# Designing an antibody against a HicB-like antitoxin

The target was the HicB-like antitoxin of toxin-antitoxin system domain-containing protein.

Target sequence: MERTFNIIIEKGESGYYISEVIGLPGCHTQATTIDELINRTKEAILLYLEVNQEALYPTTQFLELQQIKVTA

Starting antibody Fv, numbered sequentially along each chain: VH: EVQLVESGGGLVQPGGSLRLSCAASGFTLKSYRIHWVRQAPGKGLEWVAYINAQIGYIYYADSVKGRFTISADTSKNTAYLQMNSLRAEDTAVYYCARLLRSFSSGRISYLGLAYWGQGTLVTVSS VL: DIQMTQSPSSLSASVGDRVTITCRASQSIIYELAWYQQKPGKAPKLLIYSASSLQSGVPSRFSGSRSGTDFTLTISSLQPEDFATYYCQQNANSPYTFGQGTKVEIK

Backbone model:
Amino acid sequence: MERTFNIIIEKGESGYYISEVIGLPGCHTQATTIDELINRTKEAILLYLEVNQEALYPTTQFLELQQIKVTA
Amino acid sequence: EVQLVESGGGLVQPGGSLRLSCAASGFTLKSYRIHWVRQAPGKGLEWVAYINAQIGYIYYADSVKGRFTISADTSKNTAYLQMNSLRAEDTAVYYCARLLRSFSSGRISYLGLAYWGQGTLVTVSS
Amino acid sequence: DIQMTQSPSSLSASVGDRVTITCRASQSIIYELAWYQQKPGKAPKLLIYSASSLQSGVPSRFSGSRSGTDFTLTISSLQPEDFATYYCQQNANSPYTFGQGTKVEIK
Repeated sequence: MERTFNIIIEKGESGYYISEVIGLPGCHTQATTIDELINRTKEAILLYLEVNQEALYPTTQFLELQQIKVTA
Repeated sequence: EVQLVESGGGLVQPGGSLRLSCAASGFTLKSYRIHWVRQAPGKGLEWVAYINAQIGYIYYADSVKGRFTISADTSKNTAYLQMNSLRAEDTAVYYCARLLRSFSSGRISYLGLAYWGQGTLVTVSS
Repeated sequence: DIQMTQSPSSLSASVGDRVTITCRASQSIIYELAWYQQKPGKAPKLLIYSASSLQSGVPSRFSGSRSGTDFTLTISSLQPEDFATYYCQQNANSPYTFGQGTKVEIK
């Protein structure tokens, strides 16, 4: 059964990439290239689902990601 | 007990072919990155390829790309290295190895090759 | 490709000596570096992972450190069983390259 997950990718100050999986709290990893990051993120998702089988059945639906500016 | 056992090495002429096997026990091979590493007589270690059969990722070193094919038969818990168009410089002991990783609080970390087979010798010679 | 330059190629030492082996990566690998020990006729054995973490069952006289792209393996007091060849390997990106090795010989 194929499932789609949305991820956020950011570049850290040390030049590495960081991923975070939307809907899987705490599921993240890092890598030096985008290709390796995606590979690692897929592996992390699969391990996460083994431990948290309820995450196979989402209770929410992804709509969009927005960047919002705030002046502090 | 985690074990990896290589087989299929031998003597072959230049241009020939061999298929190496890496039989795994004590773990499900499909779920891990399985690497091939070789060592020419009296030389250092050279990374050759890896496979992650669960997600379908395969990578090769440039020195073997187009000539070697890595695969897995998950029903037999075995990885394979099909070596074609063999050259004298492919002469080496071939090891298969399993990457050790950790998964904690949703974070995966990639550590190193903690489990190795005993190696199988491939000799490419007239 | 990330090249791993290991030095020295060989060294001679006596039991009890402090031994230092270095490995330099050609680009940032953060801390994704492993050290291996190999004895003749045997498969390599993982000693250190993540630059400085000791693998289970490895004696505490082995340690690893990182400064930028320079990595160091240290044996604080060399024992007879430590005469072997040592390799570094980067785990950051394929191809997962090894250093050329350092042979530690008895003096």

Every structure and every effect on binding described here was predicted by a model, not measured.

## Heavy-chain Asn52→Ser and Tyr59→Met

In the starting design, the first template, heavy-chain Asn52 hydrogen-bonded to target Glu43, and heavy-chain Tyr59 to target Asn39. The mutant ranked worse. The model could not place it confidently, perhaps because serine was too short to keep one bond and methionine lacked the hydroxyl for the other.

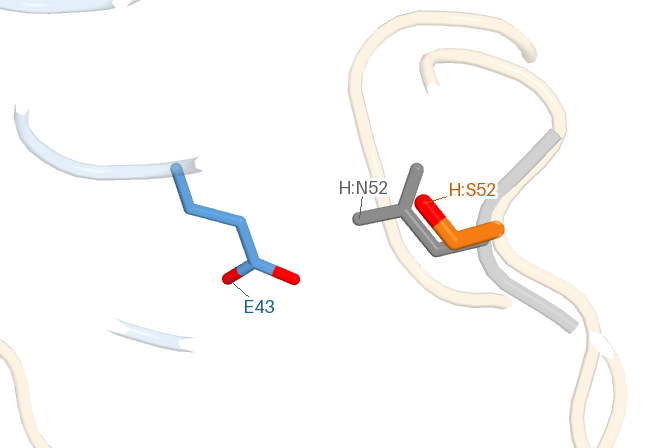
Heavy-chain Asn52→Ser overlaid on the template's pose, with the old side chain gray, the new one orange and target Glu43 blue. In every panel, a dashed line is a polar contact in that particular model; a bond that most other predictions lack is treated as absent in the text.

## Heavy-chain Arg33→Ser, Ile55→Phe and Tyr57→Arg

Heavy-chain Arg33 formed salt bridges with target Glu36 and Glu43. Its neighbour Ile55 lay against target Lys42 and Glu43, while heavy-chain Tyr57 hydrogen-bonded to target Asn39 and Lys42. Changing all three brought a predicted loss. No reliable pose emerged, though removing the salt bridges and adding positive charge near target Lys42 were plausible costs.

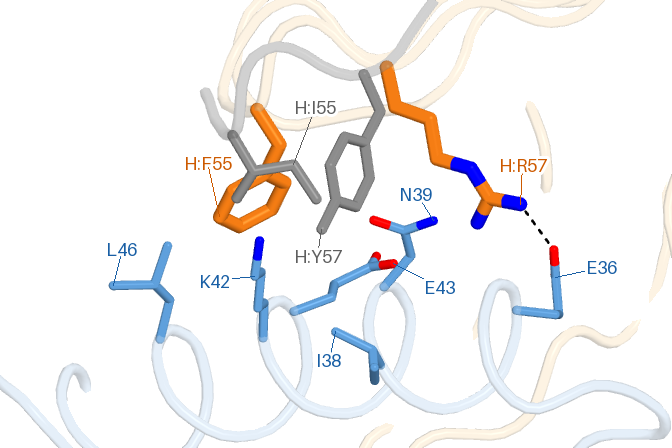
Heavy-chain Tyr57→Arg and Ile55→Phe, with target Asn39, Lys42, Glu43 and Leu46.

## Heavy-chain Ser31→Arg, Arg101→Tyr and Arg107→Gly

Heavy-chain Ser31 had no stable contact, Arg101 paired with target Glu43 and touched Leu47, and heavy-chain Arg107 rested on target His28. The modelled interaction got stronger, and this mutant became the template.

The new Arg31 formed a salt bridge with target Glu50. Heavy-chain Tyr101 only grazed target Glu43, and the glycine only brushed target Gly26 and His28. The added charge pair may have outweighed the lost contacts, but no change was tested alone.

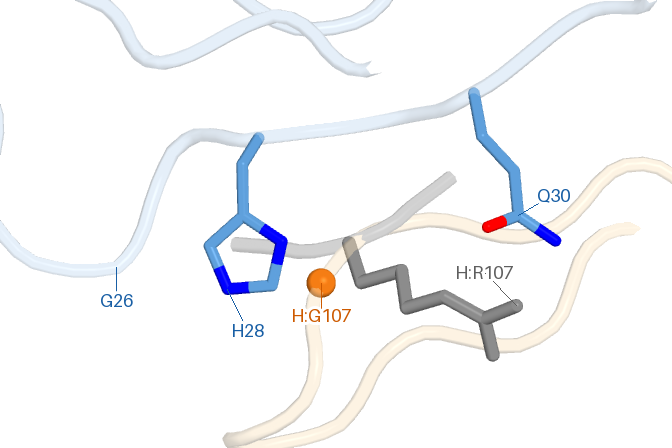
Heavy-chain Arg107→Gly, with target Gly26, His28 and Gln30.

## Heavy-chain Ile108→Leu and Ser109→Tyr

Heavy-chain Ile108 hydrogen-bonded through its backbone to target His28 and Thr29 and touched Ala44; heavy-chain Ser109 had no lasting partner. The result was a predicted gain, and both changes were kept.

Leucine preserved those contacts and also reached target Glu43 and Leu47, while tyrosine settled against target Gln30. Together they probably fitted the CDR-H3 loop more snugly against the target's strand and helix.

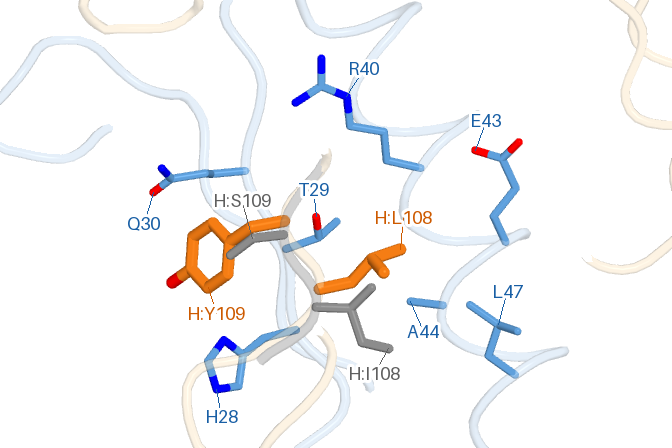
Heavy-chain Ile108→Leu and Ser109→Tyr, with target His28, Thr29, Gln30, Glu43, Ala44 and Leu47.

## Heavy-chain Gly107→Asp and light-chain Ala92→Trp

Heavy-chain Gly107 skimmed target Gly26 and His28, and light-chain Ala92 sat against target Thr32. This mutant was far less likely to bind, by the model. Its placement was uncertain, so crowding by either larger side chain remained a guess.

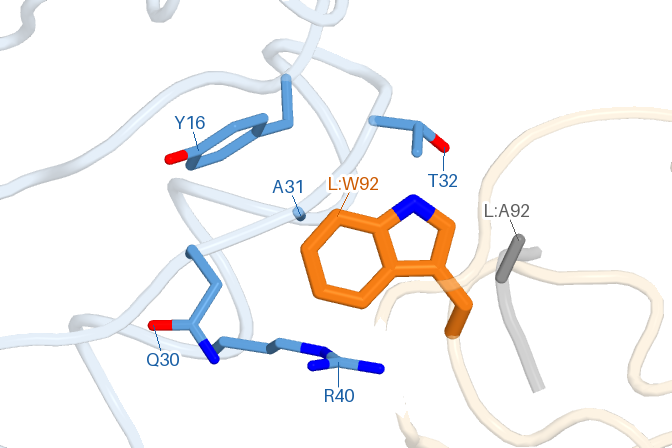
Light-chain Ala92→Trp, with target Tyr16, Gln30, Thr32 and Arg40.

## Heavy-chain Asn52→Asp

Heavy-chain Asn52, in CDR-H2, hydrogen-bonded to target Glu43. Changing it alone produced a large predicted loss. Aspartate still touched the glutamate, but now two negative charges sat together. It has nearly asparagine's shape without the amide's hydrogen-bond donor, so an attraction had probably become a repulsion.

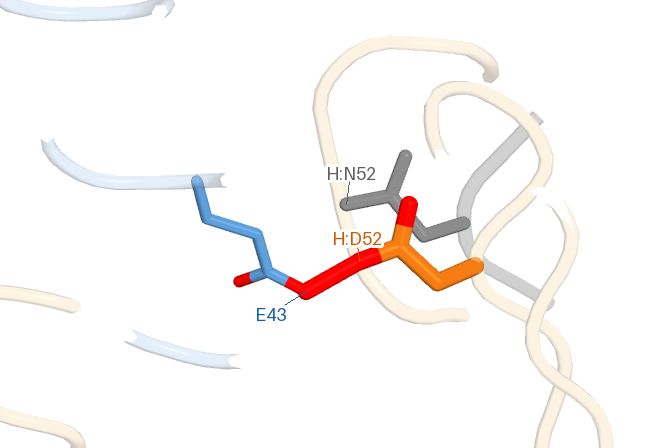
Heavy-chain Asn52→Asp, with target Glu43.

## Heavy-chain Tyr110→Arg

Heavy-chain Tyr110 lay across target Arg40 and Glu43, hydrogen-bonding to the latter. The mutant ranked far worse. Arginine made a salt bridge with Glu43 but also sat close to the positive Arg40, and heavy-chain Phe103 lost contact with target Cys27, Ala44 and Tyr48. A neutral ring apparently suited this patch of mixed charge better.

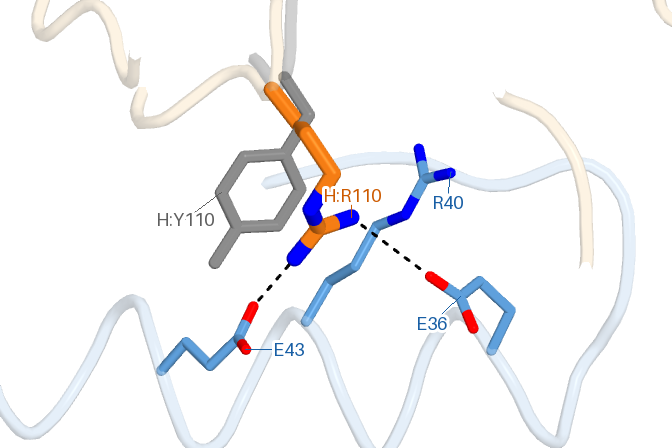
Heavy-chain Tyr110→Arg, with target Glu36, Arg40 and Glu43.

## Heavy-chain Tyr57→Asp and Tyr101→Arg, light-chain Ile30→Gly

Heavy-chain Tyr57 bonded to target Asn39 and Lys42, and heavy-chain Tyr101 by now leaned on target Leu47. Light-chain Ile30 covered target Gly15, Tyr16 and Thr32. Predicted binding was essentially unchanged, and the template stayed.

Aspartate kept only the contact with Asn39, and glycine scarcely reached Tyr16, but the restored Arg101 regained its salt bridge with target Glu43. Gains and losses may have cancelled.

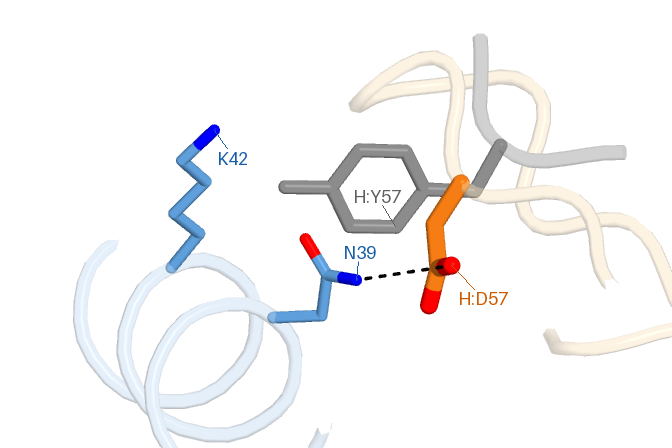
Heavy-chain Tyr57→Asp, with target Asn39 and Lys42.

## Heavy-chain Leu29→Arg and Leu108→Ile, light-chain Ala92→Ser

Heavy-chain Leu29 had no regular target contact, Leu108 nestled against target Glu43, Ala44 and Leu47, and light-chain Ala92 touched target Thr32. The modelled interaction became much weaker.

Isoleucine kept the backbone bonds but lost Glu43, serine hydrogen-bonded to Thr32, and arginine found no partner. Heavy-chain Phe103 and Ser105 also lost contacts. These shifts did not clearly explain so large a drop; a charge at the usually buried heavy-chain position 29 might have disturbed CDR-H1.

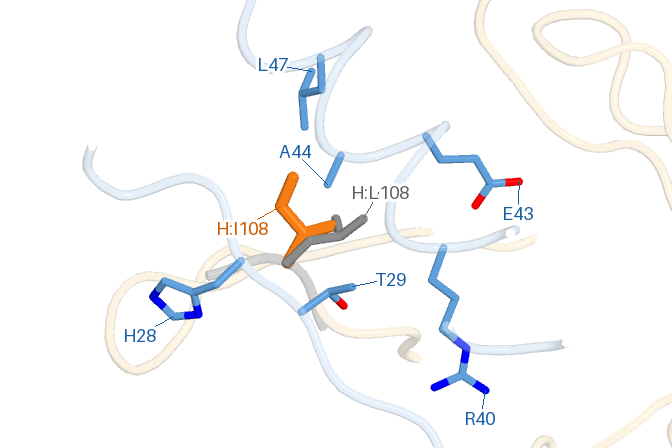
Heavy-chain Leu108→Ile, with target His28, Thr29, Glu43, Ala44 and Leu47.

## Heavy-chain Arg33→Asn and Ile55→Gly, light-chain Asn93→Trp

Heavy-chain Arg33 bridged target Glu36 and Glu43, heavy-chain Ile55 touched target Glu43 and Leu46, and light-chain Asn93 grazed target Thr33 and Glu36. These changes were expected to hurt badly. The model found no convincing pose. Losing Arg33's salt bridges was again a suspect, though inseparable from the other changes.

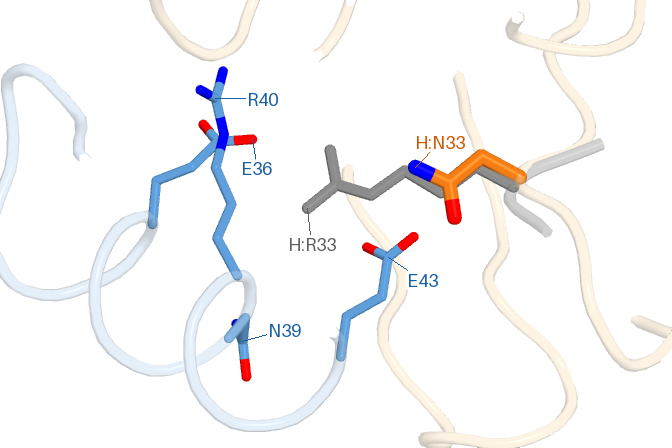
Heavy-chain Arg33→Asn, with target Glu36, Asn39, Arg40 and Glu43.

## Heavy-chain Ile55→Arg, Phe103→Leu and Tyr110→Arg

Heavy-chain Ile55 met target Glu43 and Leu46, while heavy-chain Tyr110 spanned target Arg40 and Glu43. Heavy-chain Phe103 lay among target Cys27, Ala44, Leu47 and Tyr48. A large predicted loss followed, with no dependable structure to inspect. Tyr110→Arg had already ranked far worse alone, so the other changes could not be judged.

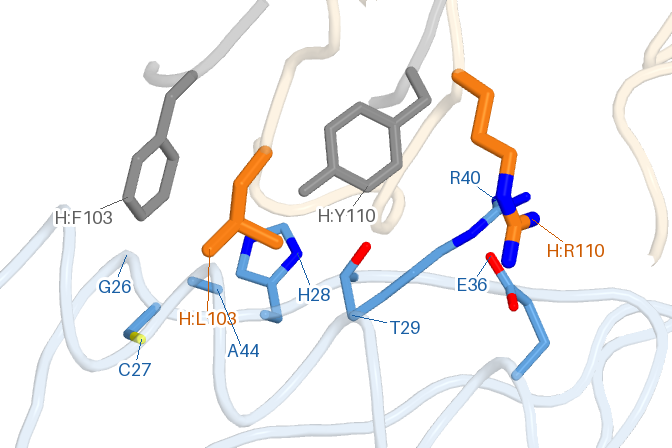
Heavy-chain Phe103→Leu and Tyr110→Arg overlaid on the template's pose, with target Cys27, Glu36, Arg40 and Ala44.

## Heavy-chain Ser105→Gly

Heavy-chain Ser105, in CDR-H3, made a backbone hydrogen bond to target His28. The glycine mutant was more likely to bind, by the model, and became the template.

Glycine itself only brushed target Gly26. However, heavy-chain Gly106 now paired backbone to backbone with target His28, heavy-chain Tyr109 hydrogen-bonded to that histidine too, and heavy-chain Gln54 bonded to target Glu50. Glycine's flexibility may have let the loop settle better along the strand, although heavy-chain Phe103 gave up some packing.

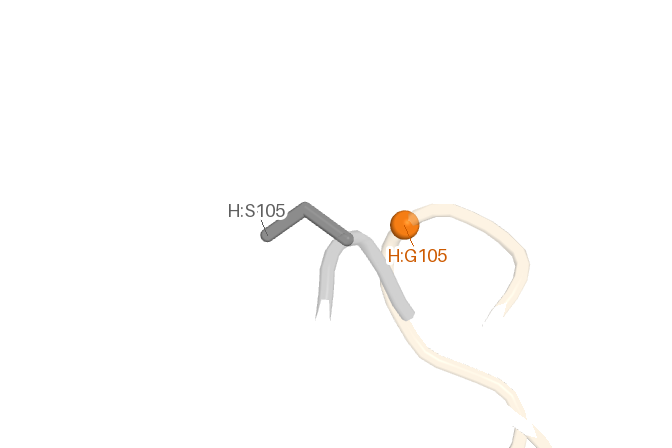
Heavy-chain Ser105→Gly, with no target residue near enough to show.

## Heavy-chain Asn52→Asp, Gln54→Leu and Ser104→Thr

Heavy-chain Asn52 bonded to target Glu43, heavy-chain Gln54 touched target Leu46 and bonded to Glu50, and heavy-chain Ser104 had no consistent contact. The combination ranked worse. Leucine spread across target Glu43, Leu46 and Leu47, while threonine stayed unengaged. The extra packing probably could not offset the lost hydrogen bonds and aspartate's charge beside Glu43.

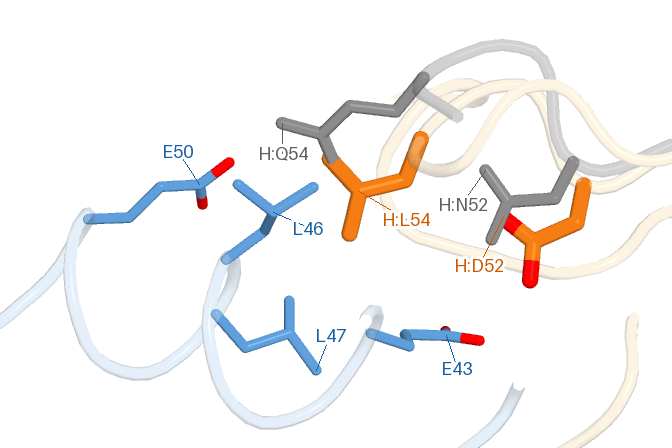
Heavy-chain Gln54→Leu and Asn52→Asp, with target Glu43, Leu46, Leu47 and Glu50.

## Heavy-chain Asn52→Asp on the Gly105 template

Here heavy-chain Asn52 both pressed against and hydrogen-bonded to target Glu43. With aspartate, the modelled interaction got far weaker. Like charges again faced each other, and the bonds from heavy-chain Gln54 to target Glu50 and from light-chain Tyr31 to target Tyr16 disappeared. Repulsion remained the likeliest cause.

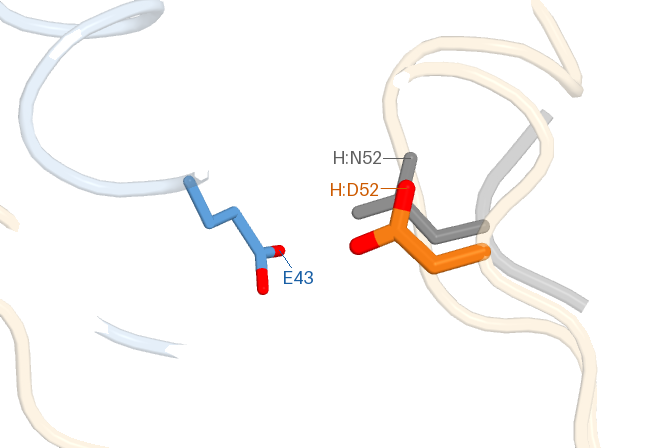
Heavy-chain Asn52→Asp beside target Glu43.

## Heavy-chain Gln54→Leu

Heavy-chain Gln54 rested on target Leu46 and hydrogen-bonded to Glu50. On its own, this change was expected to hurt. Leucine kept the Leu46 contact but had no polar group to offer Glu50, suggesting that glutamine's amide mattered.

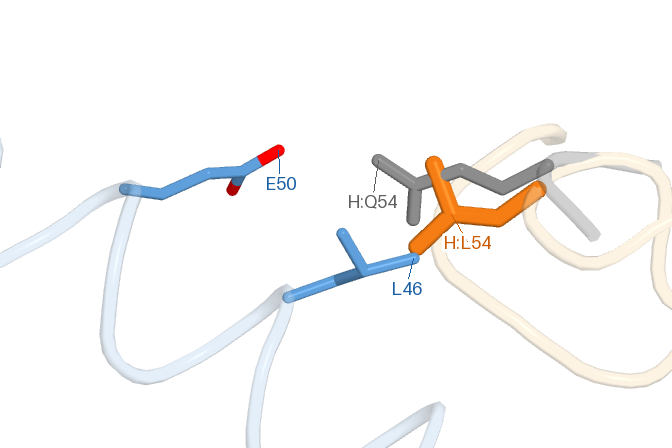
Heavy-chain Gln54→Leu, with target Leu46 and Glu50.

## Heavy-chain Asn52→Asp and Gln54→Leu, light-chain Ser53→Thr

Heavy-chain Asn52 and Gln54 bonded to target Glu43 and Glu50 respectively, while light-chain Ser53 had no steady partner. The mutant ranked far worse.

Leucine touched target Glu43, Leu46 and Leu47, and threonine gained no contact. Aspartate again sat near Glu43, and heavy-chain Tyr57 and Tyr59 lost their hydrogen bonds to the target. This wider loosening of CDR-H2 may have added to the repulsion.

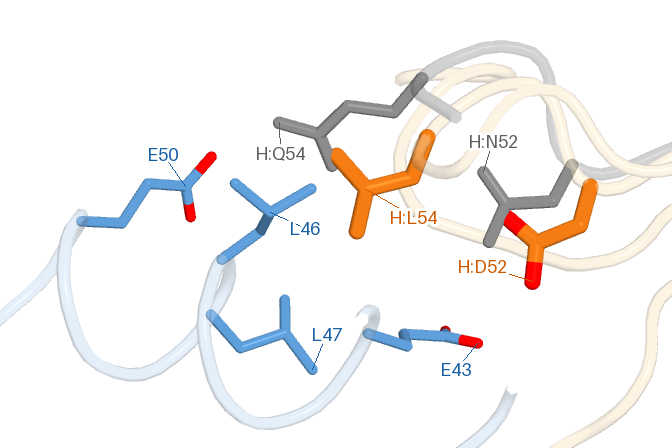
Heavy-chain Gln54→Leu and Asn52→Asp beside target Glu43, Leu46, Leu47 and Glu50.

## The resulting design

The best design was the Ser105→Gly mutant, which also carried Ser31→Arg, Arg101→Tyr, Arg107→Gly, Ile108→Leu and Ser109→Tyr, all in the heavy chain. It ranked far better than the start, and its interface was confidently predicted.

Final sequence: VH: EVQLVESGGGLVQPGGSLRLSCAASGFTLKRYRIHWVRQAPGKGLEWVAYINAQIGYIYYADSVKGRFTISADTSKNTAYLQMNSLRAEDTAVYYCARLLYSFSGGGLYYLGLAYWGQGTLVTVSS VL: DIQMTQSPSSLSASVGDRVTITCRASQSIIYELAWYQQKPGKAPKLLIYSASSLQSGVPSRFSGSRSGTDFTLTISSLQPEDFATYYCQQNANSPYTFGQGTKVEIK

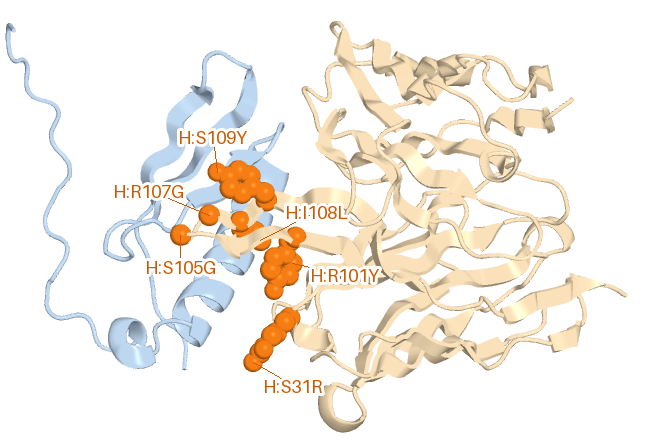
The whole final complex, with the target pale blue, the antibody pale orange and the side chains that differ from the start as orange spheres.

## What this target wants from a binder

Along the target's helix, the predictions favored positive charges and hydrogen-bond donors facing Glu36, Glu43 and Glu50. Heavy-chain Arg31 and Arg33 supplied the charges, and Asn52 and Gln54 the neutral amides. Heavy-chain Tyr57 and Tyr59 bonded to target Asn39, while heavy-chain Tyr110 covered target Arg40 and Glu43.

In CDR-H3, they favored hydrophobic or aromatic side chains at 101, 103 and 108 against target Ala44, Leu47 and Tyr48, although arginine at 101 was tolerated in one combination. A glycine-rich stretch followed by Leu108 and Tyr109 suited the target strand from His28 to Gln30. The light chain contributed Ile30 and the small Ala92 against target Thr32, and light-chain Glu32 paired with target Arg40.

The clearest things to avoid, each tested alone, were aspartate at heavy-chain 52, arginine at 110 and leucine at 54. Removing heavy-chain Arg33, charging heavy-chain 29 or placing tryptophan at light-chain 92 or 93 also accompanied predicted losses, but these were only tried alongside other changes.